# Minibinder swaps against a bacterial DUF4148 domain-containing protein

The target is a bacterial DUF4148 domain-containing protein.

Target sequence: MKSTTYSLTRKTLILAGLIAATLGAVTAEAGPGRYRFNQDNAPGWTLMAPAERSEFQTKMRSAKTYGDCKATQAEHHMAMEARAKEKGVTLLAPRNNACDQMKARGFIK

Starting binder: LKFEIEMLLDKLDDIQQLVAKGKISDKEFKISMKIILSQIIALEKIVGESHIEENEKIVSLLDSDIPLSKNEKIEIIEVFYDRLDKILKKLQ

Structure prediction before any mutation:
Amino acid sequence: MKSTTYSLTRKTLILAGLIAATLGAVTAEAGPGRYRFNQDNAPGWTLMAPAERSEFQTKMRSAKTYGDCKATQAEHHMAMEARAKEKGVTLLAPRNNACDQMKARGFIK
Amino acid sequence: LKFEIEMLLDKLDDIQQLVAKGKISDKEFKISMKIILSQIIALEKIVGESHIEENEKIVSLLDSDIPLSKNEKIEIIEVFYDRLDKILKKLQ
């Protein structure tokens, strides 16, 4: 298995982290019928491997109430703060609160 | 145009779930993603976007017989999400 071709695909992840995600992606989260996670609404997005991001999204989508969503989000935030500290980077606050948006859009109660 | 983008976003979400569950073969993934990429490129042309270098890299991965890892597959899906998101922003 060769890693060189894969490293070019990862270039997007590095650039997104370096730019600090200040670009306006606010309205792009209004997709059809399922809440989608990205750097703008997921703490520690660039600190996660792609498979971890998918698992995080699944976990967040499984929340049935706002309280469950906030608990899952807090647990994830703690893990990402620990990971950020280990790597010597500052954990950036997401532009959007996913639990607030999911409740406002009717995905959770 | 927004309807087409929303359908592609849903299709990508379905594929991502299949990848995470290990329920899509490498061949099935590559075929599906090549079709979706061609649709994304057509939509990008309508709104004046181009990603020639990135397209060449992705096509190389999708045309290769070398199996992609789960992380590699999800990363390609995330690139497609980002490109569709950018088109949606331009349609506001």

Each effect comes from comparing models of the complex, so structures and outcomes alike are computed rather than measured.

## Helix 2 and the helix 4 edge near target Pro50

The first variant of the binder is p.Ser38Asn + p.Glu75Tyr. Ser38, on helix 2, has no steady target contact, and Glu75, on helix 4, only grazes target Pro50. The pair appears to impair predicted binding, so the starting design remains the parent. The model cannot place this variant with confidence, and either swap could be responsible.

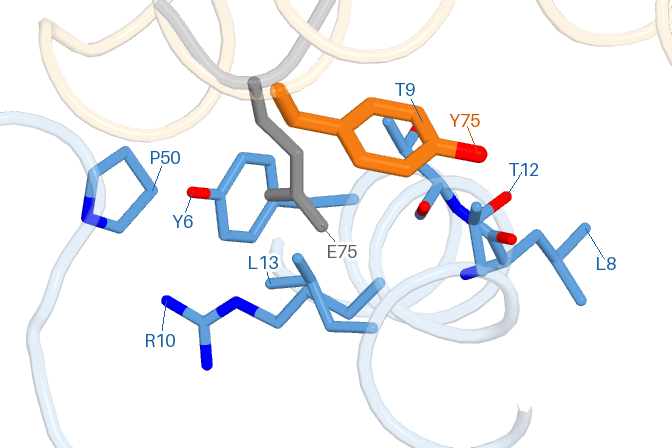
The p.Glu75Tyr swap overlaid on the parent's pose near target Thr12 and Pro50, with the old side chain gray, the new one orange and target residues blue. Here and below, any dashes link polar atoms that lie close in one sampled model; the text counts only contacts that most of the models share.

Next, p.Glu75Tyr alone replaces that glutamate beside target Pro50. The binder is now expected to bind far less readily, again without a reliable pose. This swap is enough to hurt the starting design, though so light a contact does not explain why.

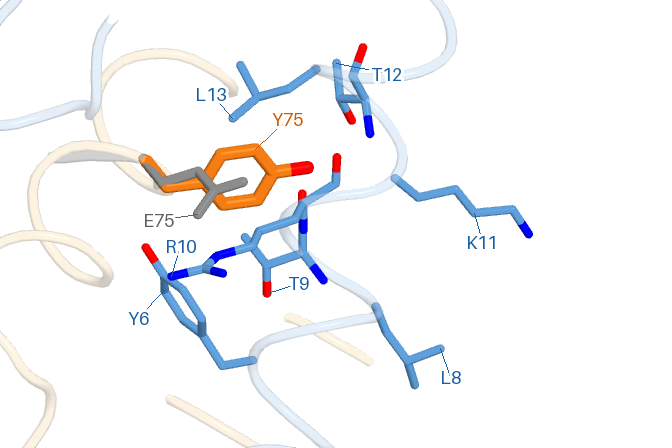
The p.Glu75Tyr swap on the parent's pose, near target Tyr6, Arg10 and Thr12.

On its own, p.Ser38Asn changes the serine that makes no lasting contact. The predicted consequence for complex formation is essentially no difference, and the parent stays. The pose shifts, but Asn38 also stays clear of the target, which points to Tyr75 as the trouble in the pair.

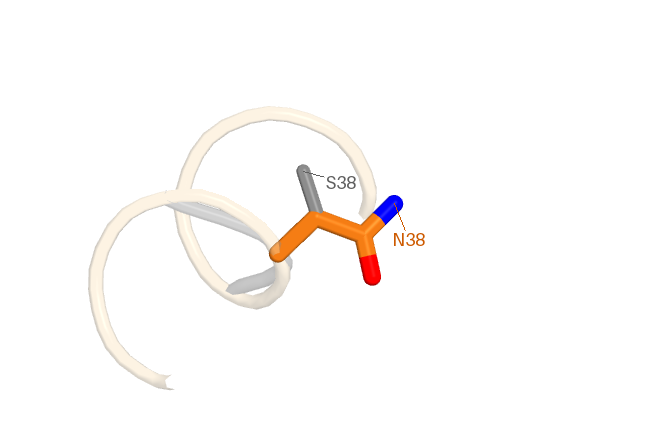
The p.Ser38Asn swap, with the old binder overlaid on the new pose and no target residue close enough to draw.

With p.Asn71Asp, the swap falls on a helix 4 residue that rests on target Pro50 and hydrogen-bonds to the backbone of target Ala51. Predicted affinity probably stays level with the parent, which is kept. Asp71 makes both contacts, and in the shifted pose Glu75 reaches target Leu15. A backbone NH can donate to either an amide or a carboxylate oxygen, which may explain the tolerance.

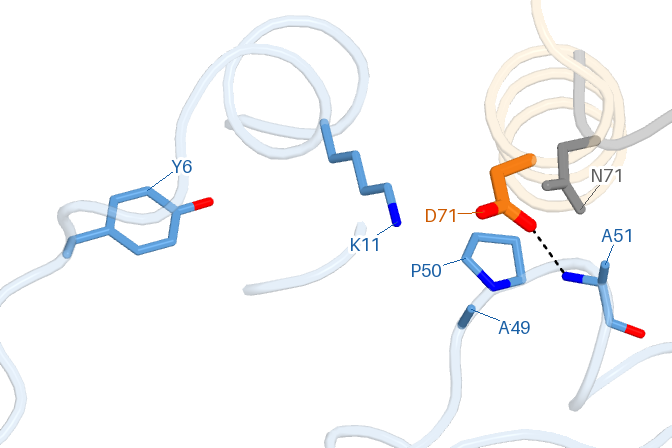
The p.Asn71Asp swap beside target Ala49, Pro50 and Ala51.

## Helices 1 and 4 along the target's Pro50 to Arg61 helix

In p.Glu4Asp + p.Ala20Gln, both on helix 1, Glu4 has no steady contact and Ala20 just brushes target Ser54. The pair improves predicted binding and becomes the parent. The pose moves, with Asp4 still free while Gln20 hydrogen-bonds to target Ser54 and Thr58 and lies against target Glu55. A long amide reaching hydroxyls that alanine cannot bond with is the likely reason, although neither swap is tested alone.

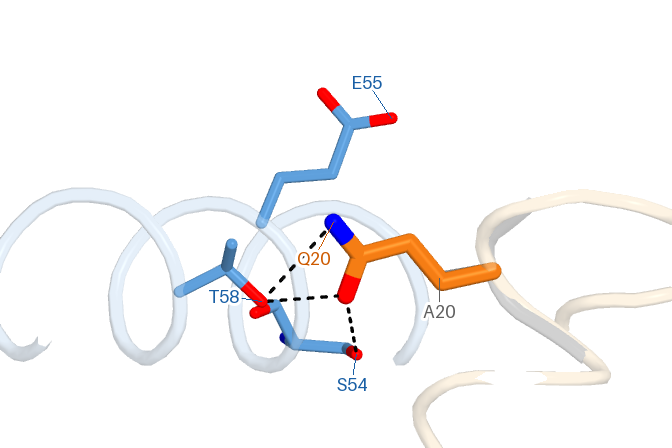
The p.Ala20Gln swap by target Ser54, Glu55 and Thr58, with the old binder overlaid on the new pose.

The p.Glu78Ala swap removes a helix 4 salt bridge to target Arg53. From what the model says, it likely diminishes binding sharply, and it is dropped. No dependable pose remains. Alanine has neither the charge nor the reach to pair with arginine, so this bridge looks like an anchor.

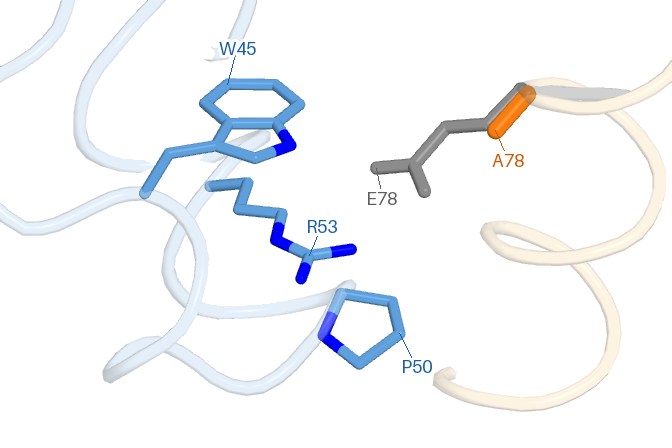
The p.Glu78Ala swap on the parent's pose, near target Trp45, Pro50 and Arg53.

Also on helix 4, p.Glu72Ser replaces a glutamate with no regular partner on the target. It appears to improve predicted binding and is carried forward. The pose shifts, but Ser72 makes no steady contact either, so the contacts leave the gain unexplained.

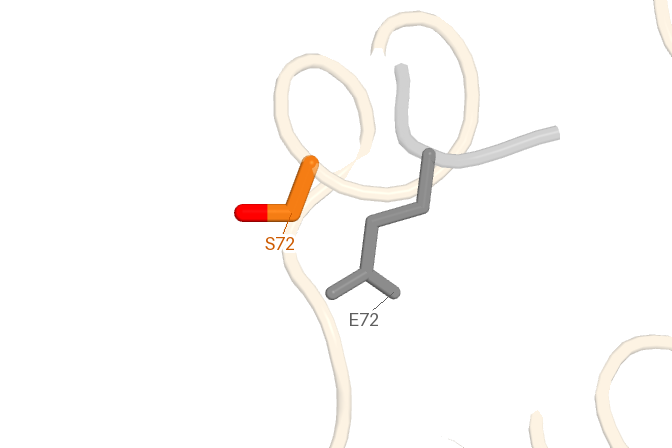
The p.Glu72Ser swap, with no target residue near enough to show.

Then comes p.Gln20Trp + p.Glu75Ile. In this parent, Gln20 hydrogen-bonds to target Ser54, Glu55 and Thr58, while Glu75 skims target Pro50. The binder is predicted to bind much less readily, so both swaps are discarded. The model finds no convincing pose. An indole probably cannot reproduce the glutamine's bonds, but Ile75 may share the blame.

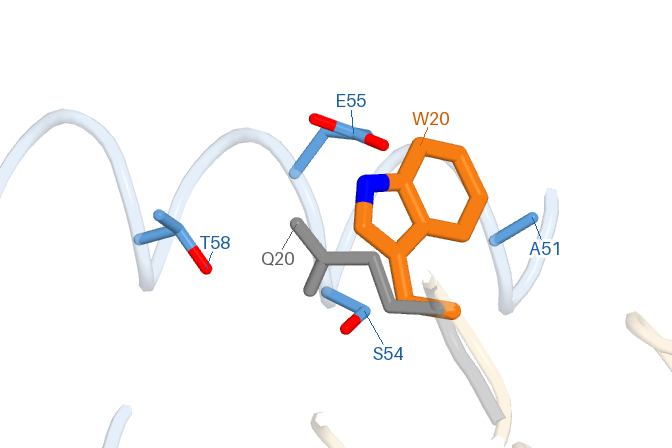
The p.Gln20Trp swap on the parent's pose, facing target Ser54, Glu55 and Thr58.

## Helix 2 and the target's N-terminal stretch

The pair p.Ile35Leu + p.Gln39Ser changes two helix 2 residues that lack consistent target contacts. The computed effect on complex formation is about nil, and the parent stands. In a shifted pose, Leu35 grazes target Ile19 and Thr22, and Ser39 grazes target Leu15 and Ile19. Such glancing contacts presumably bury too little surface to matter.

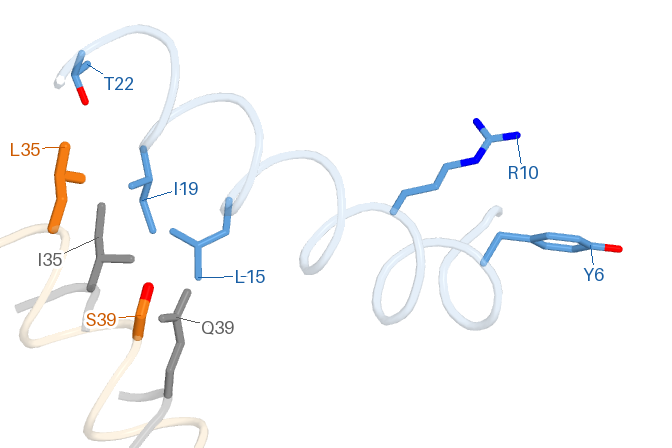
The p.Ile35Leu + p.Gln39Ser swaps near target Leu15, Ile19 and Thr22.

## Helix 1, from the target's arginine loop to Thr58

In p.Asp4Glu + p.Asp10Tyr, Asp4 has no steady contact, while Asp10 makes a backbone hydrogen bond with target Arg34 and a salt bridge with target Arg36. Predicted affinity probably sinks far below the parent, which is retained. The variant has no trustworthy pose. Glu4 merely restores the starting residue, so suspicion falls on putting a bulky, uncharged ring beside the arginines.

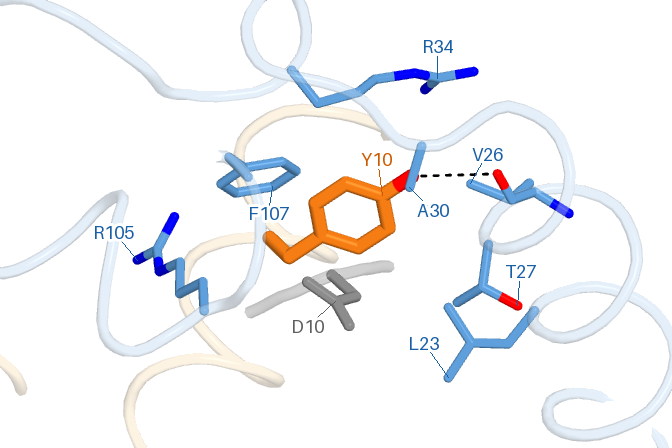
The p.Asp10Tyr swap, with target Thr27, Ala30 and Arg34 among the residues shown.

With p.Leu1Ile + p.Gln20Asn, the swaps hit a terminal loop residue without steady contacts and the glutamine bonded to target Ser54, Glu55 and Thr58. Together they greatly weaken predicted binding and are not kept. Ile1 stays free, and Asn20 bonds only to target Ser54. As the pose moves, Asp10 loses its backbone bond with target Arg34, and Asp13 loses a bridge to target Arg36. Asparagine is one methylene shorter than glutamine and probably cannot span the site.

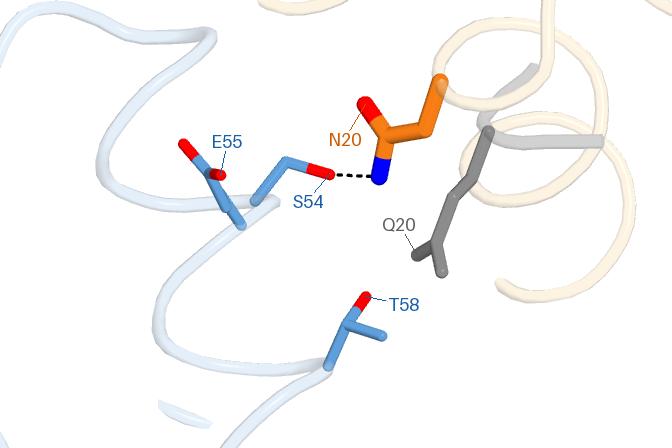
The p.Gln20Asn swap beside target Ser54, Glu55 and Thr58.

One helical turn away, p.Gln16Tyr replaces a residue that leans on target Ser54 and hydrogen-bonds to target Gln57. From what the model says, binding likely falls steeply, so Gln16 stays. No pose is predicted with confidence. A rigid ring probably fits poorly where a flexible amide lies against the target helix.

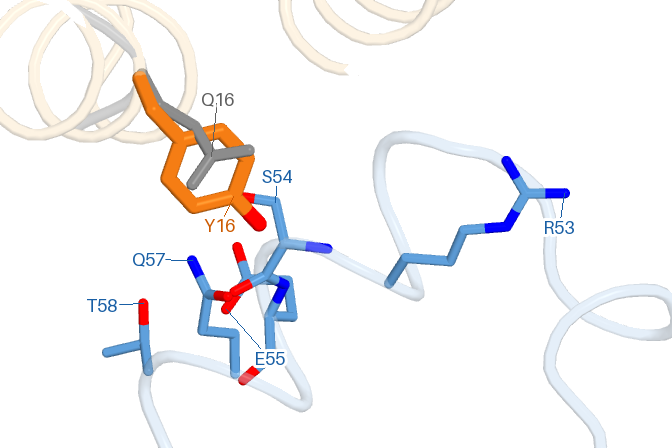
The p.Gln16Tyr swap on the parent's pose, near target Arg53, Ser54 and Gln57.

In p.Lys2Ile + p.Asp14Gly, Lys2 has no lasting contact and Asp14 forms a salt bridge with target Arg34. The pair appears to impair predicted binding severely and is set aside. Neither new residue holds a contact. The shifted pose also costs Asp10 its bonds with target Arg34 and Arg36, and Asp13 its packing on target Arg34. Glycine removes a charge and tends to destabilize helices, so it is the likelier culprit.

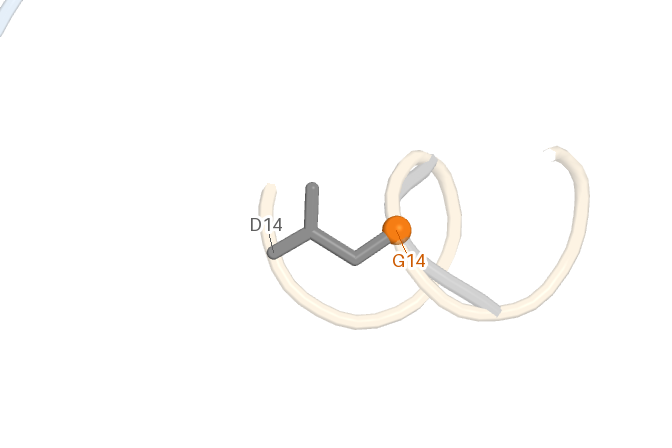
The p.Asp14Gly swap, with the old binder overlaid on the new pose and no target residue within drawing range.

Next is p.Leu9Glu + p.Gln20Asn, where Leu9 rests against target Arg36 and Gln20 bonds to target Ser54, Glu55 and Thr58. The binder is expected to bind far less readily, and the parent is unchanged. Glu9 gains a salt bridge to target Arg36, but Asp10 and Asp13 lose theirs as the pose shifts. Asn20 again reaches only target Ser54. The added acid may simply displace its neighbors, without making up for the shorter amide.

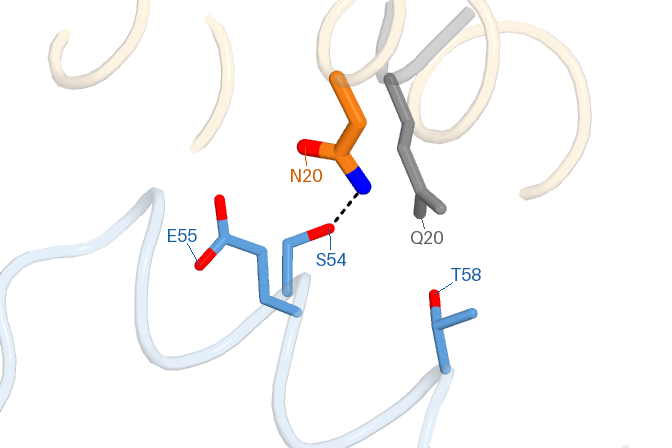
The p.Gln20Asn swap, here paired with p.Leu9Glu, by target Ser54, Glu55 and Thr58.

## Both binder helices around target Arg36 and Pro50

On helix 4, p.Glu75Tyr + p.Tyr81Met replaces the glutamate that grazes target Pro50 and the tyrosine lying on target Arg36. The predicted result for complex formation is a gain, making this the new parent. Tyr75 packs against target Pro50, while Met81 has no steady contact. In the adjusted pose, Asp10 packs against target Arg34 and Asp13 loses its bridge to target Arg36.

Aromatic rings often stack well on proline, yet Tyr75 alone is strongly unfavorable in the starting design's prediction. Its fit may depend on Met81 or on the swaps adopted in between.

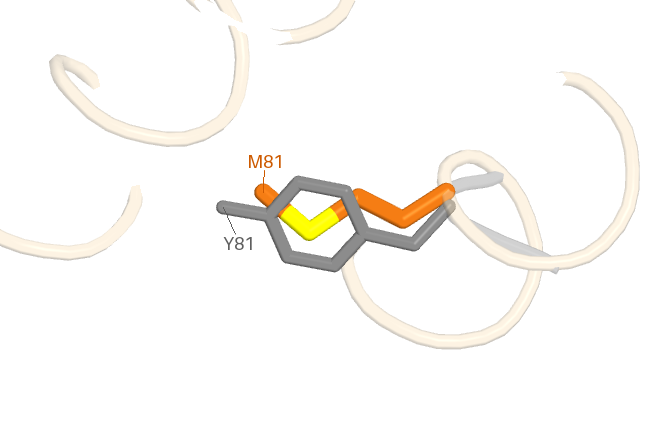
The p.Tyr81Met swap, with the old binder overlaid on the new pose and no target residue close enough to appear.

Back on helix 1, p.Leu9Met + p.Asp10Glu changes the leucine against target Arg36 and the aspartate that packs and makes a backbone bond with target Arg34. Predicted affinity probably rises above the parent, and both swaps are adopted. Met9 has no steady contact, and Glu10 only brushes target Gly33 and Arg34. With the pose shifted, Asp13 regains its bridge to target Arg36, and Gln16 bonds to target Ser54 instead of Gln57. The gain may come from these neighbors settling better, and Asp10's contacts are evidently dispensable here.

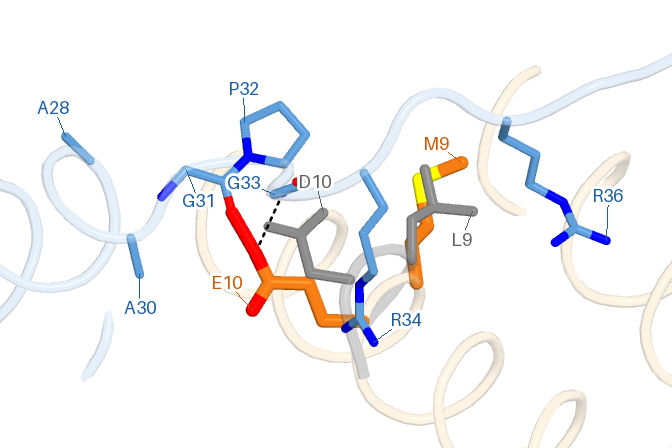
The p.Leu9Met + p.Asp10Glu swaps near target Gly33, Arg34 and Arg36.

## The start of helix 1 and the sites around target Ser54

In p.Phe3Leu + p.Gln20Phe, Phe3 has no regular target contact, while Gln20 keeps its bonds to target Ser54, Glu55 and Thr58 in the parent. The pair markedly weakens predicted binding and is dropped. The model gives no reliable pose. A phenyl ring cannot replace those hydrogen bonds, though an effect of Leu3 on the binder's fold cannot be excluded.

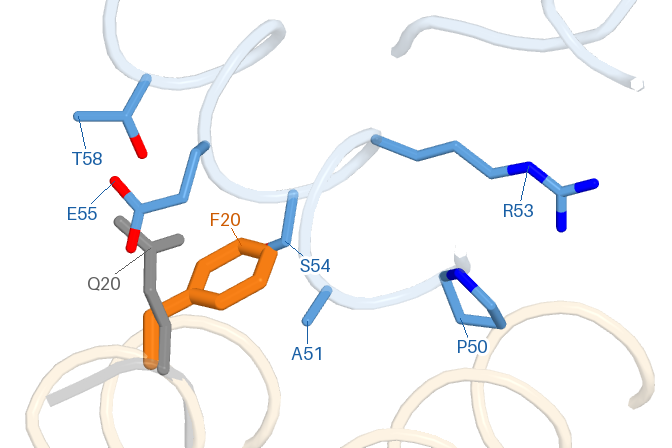
The p.Gln20Phe swap on the parent's pose, facing target Ser54, Glu55 and Thr58.

The p.Phe3Thr + p.Glu78Tyr variant changes the same phenylalanine and the glutamate that rests on target Trp45 and bridges to target Arg53. From what the model says, it likely diminishes binding a great deal, so the parent stays. Thr3 has no steady contact, while Tyr78 packs against target Trp45, Pro50, Arg53 and Ser54 without a salt bridge.

The pose shifts, bringing binder Met9, Asp14 and Ile15 onto target Arg36, Thr27 and Leu23, respectively. Asp13 loses its bridge to target Arg36, and Gln20 loses its packing on target Ser54 and its bond to target Glu55. Extra packing seems a poor substitute for the charge pair, consistent with p.Glu78Ala, although Thr3 may contribute.

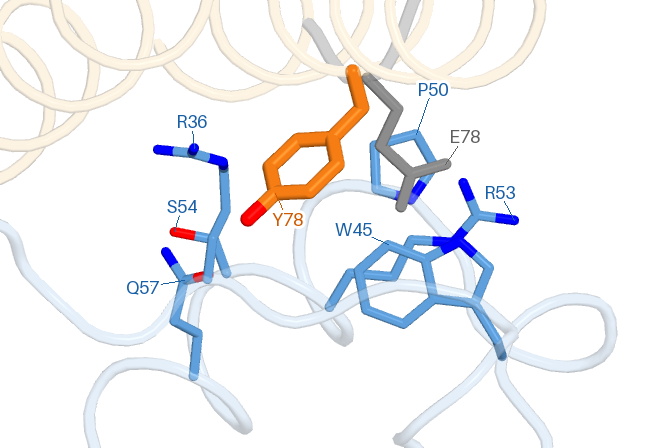
The p.Glu78Tyr swap among target Trp45, Pro50, Arg53 and Ser54.

## What the target wants from a binder

The best design carries p.Glu4Asp + p.Leu9Met + p.Asp10Glu + p.Ala20Gln + p.Glu72Ser + p.Glu75Tyr + p.Tyr81Met. It is predicted to bind far better than the starting design, with a confidently modelled interface.

Its sequence is: LKFDIEMLMEKLDDIQQLVQKGKISDKEFKISMKIILSQIIALEKIVGESHIEENEKIVSLLDSDIPLSKNSKIYIIEVFMDRLDKILKKLQ

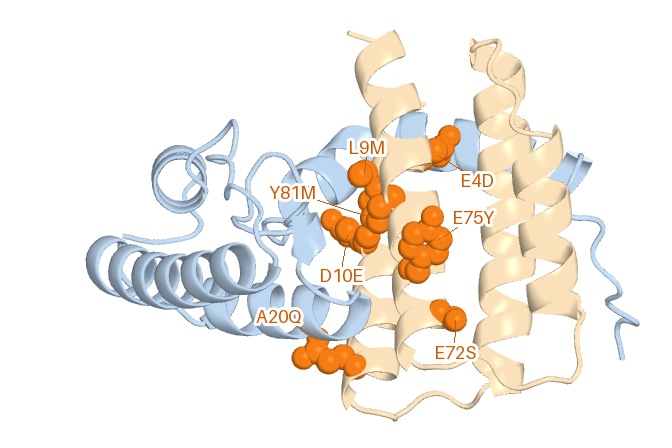
The whole final complex, with the target pale blue, the binder pale orange and side chains that differ from the start as orange spheres.

The predictions favor acids facing the target's arginines. Binder Glu78 pairs with target Arg53, and Asp14 with target Arg34. Asp13, never swapped itself, bridges target Arg34, Arg36 and Arg61.

Along the target helix, they favor glutamines at binder positions 16 and 20. In the best design, Gln16 bonds to target Arg36 and Ser54, and Gln20 to target Ser54, Glu55 and Thr58. Around target Pro50 and Ala51, binder Lys70, Asn71 and Ile74 supply close packing, and position 71 accepts either Asn or Asp for its bond to the target backbone. Tyr75 joins this patch, but is favored only in combination with other swaps. Binder Met81 and Gln39 also rest on target Arg36 and Thr12 in the final model.

The predictions argue against removing the acid at binder position 78 or putting tyrosine at 16. With less certainty, because these swaps come paired with others, they also disfavor aromatic rings at 10 and 20, a shorter amide at 20 and glycine at 14. Above all, they discourage adding contacts at the expense of the existing salt bridges and hydrogen bonds.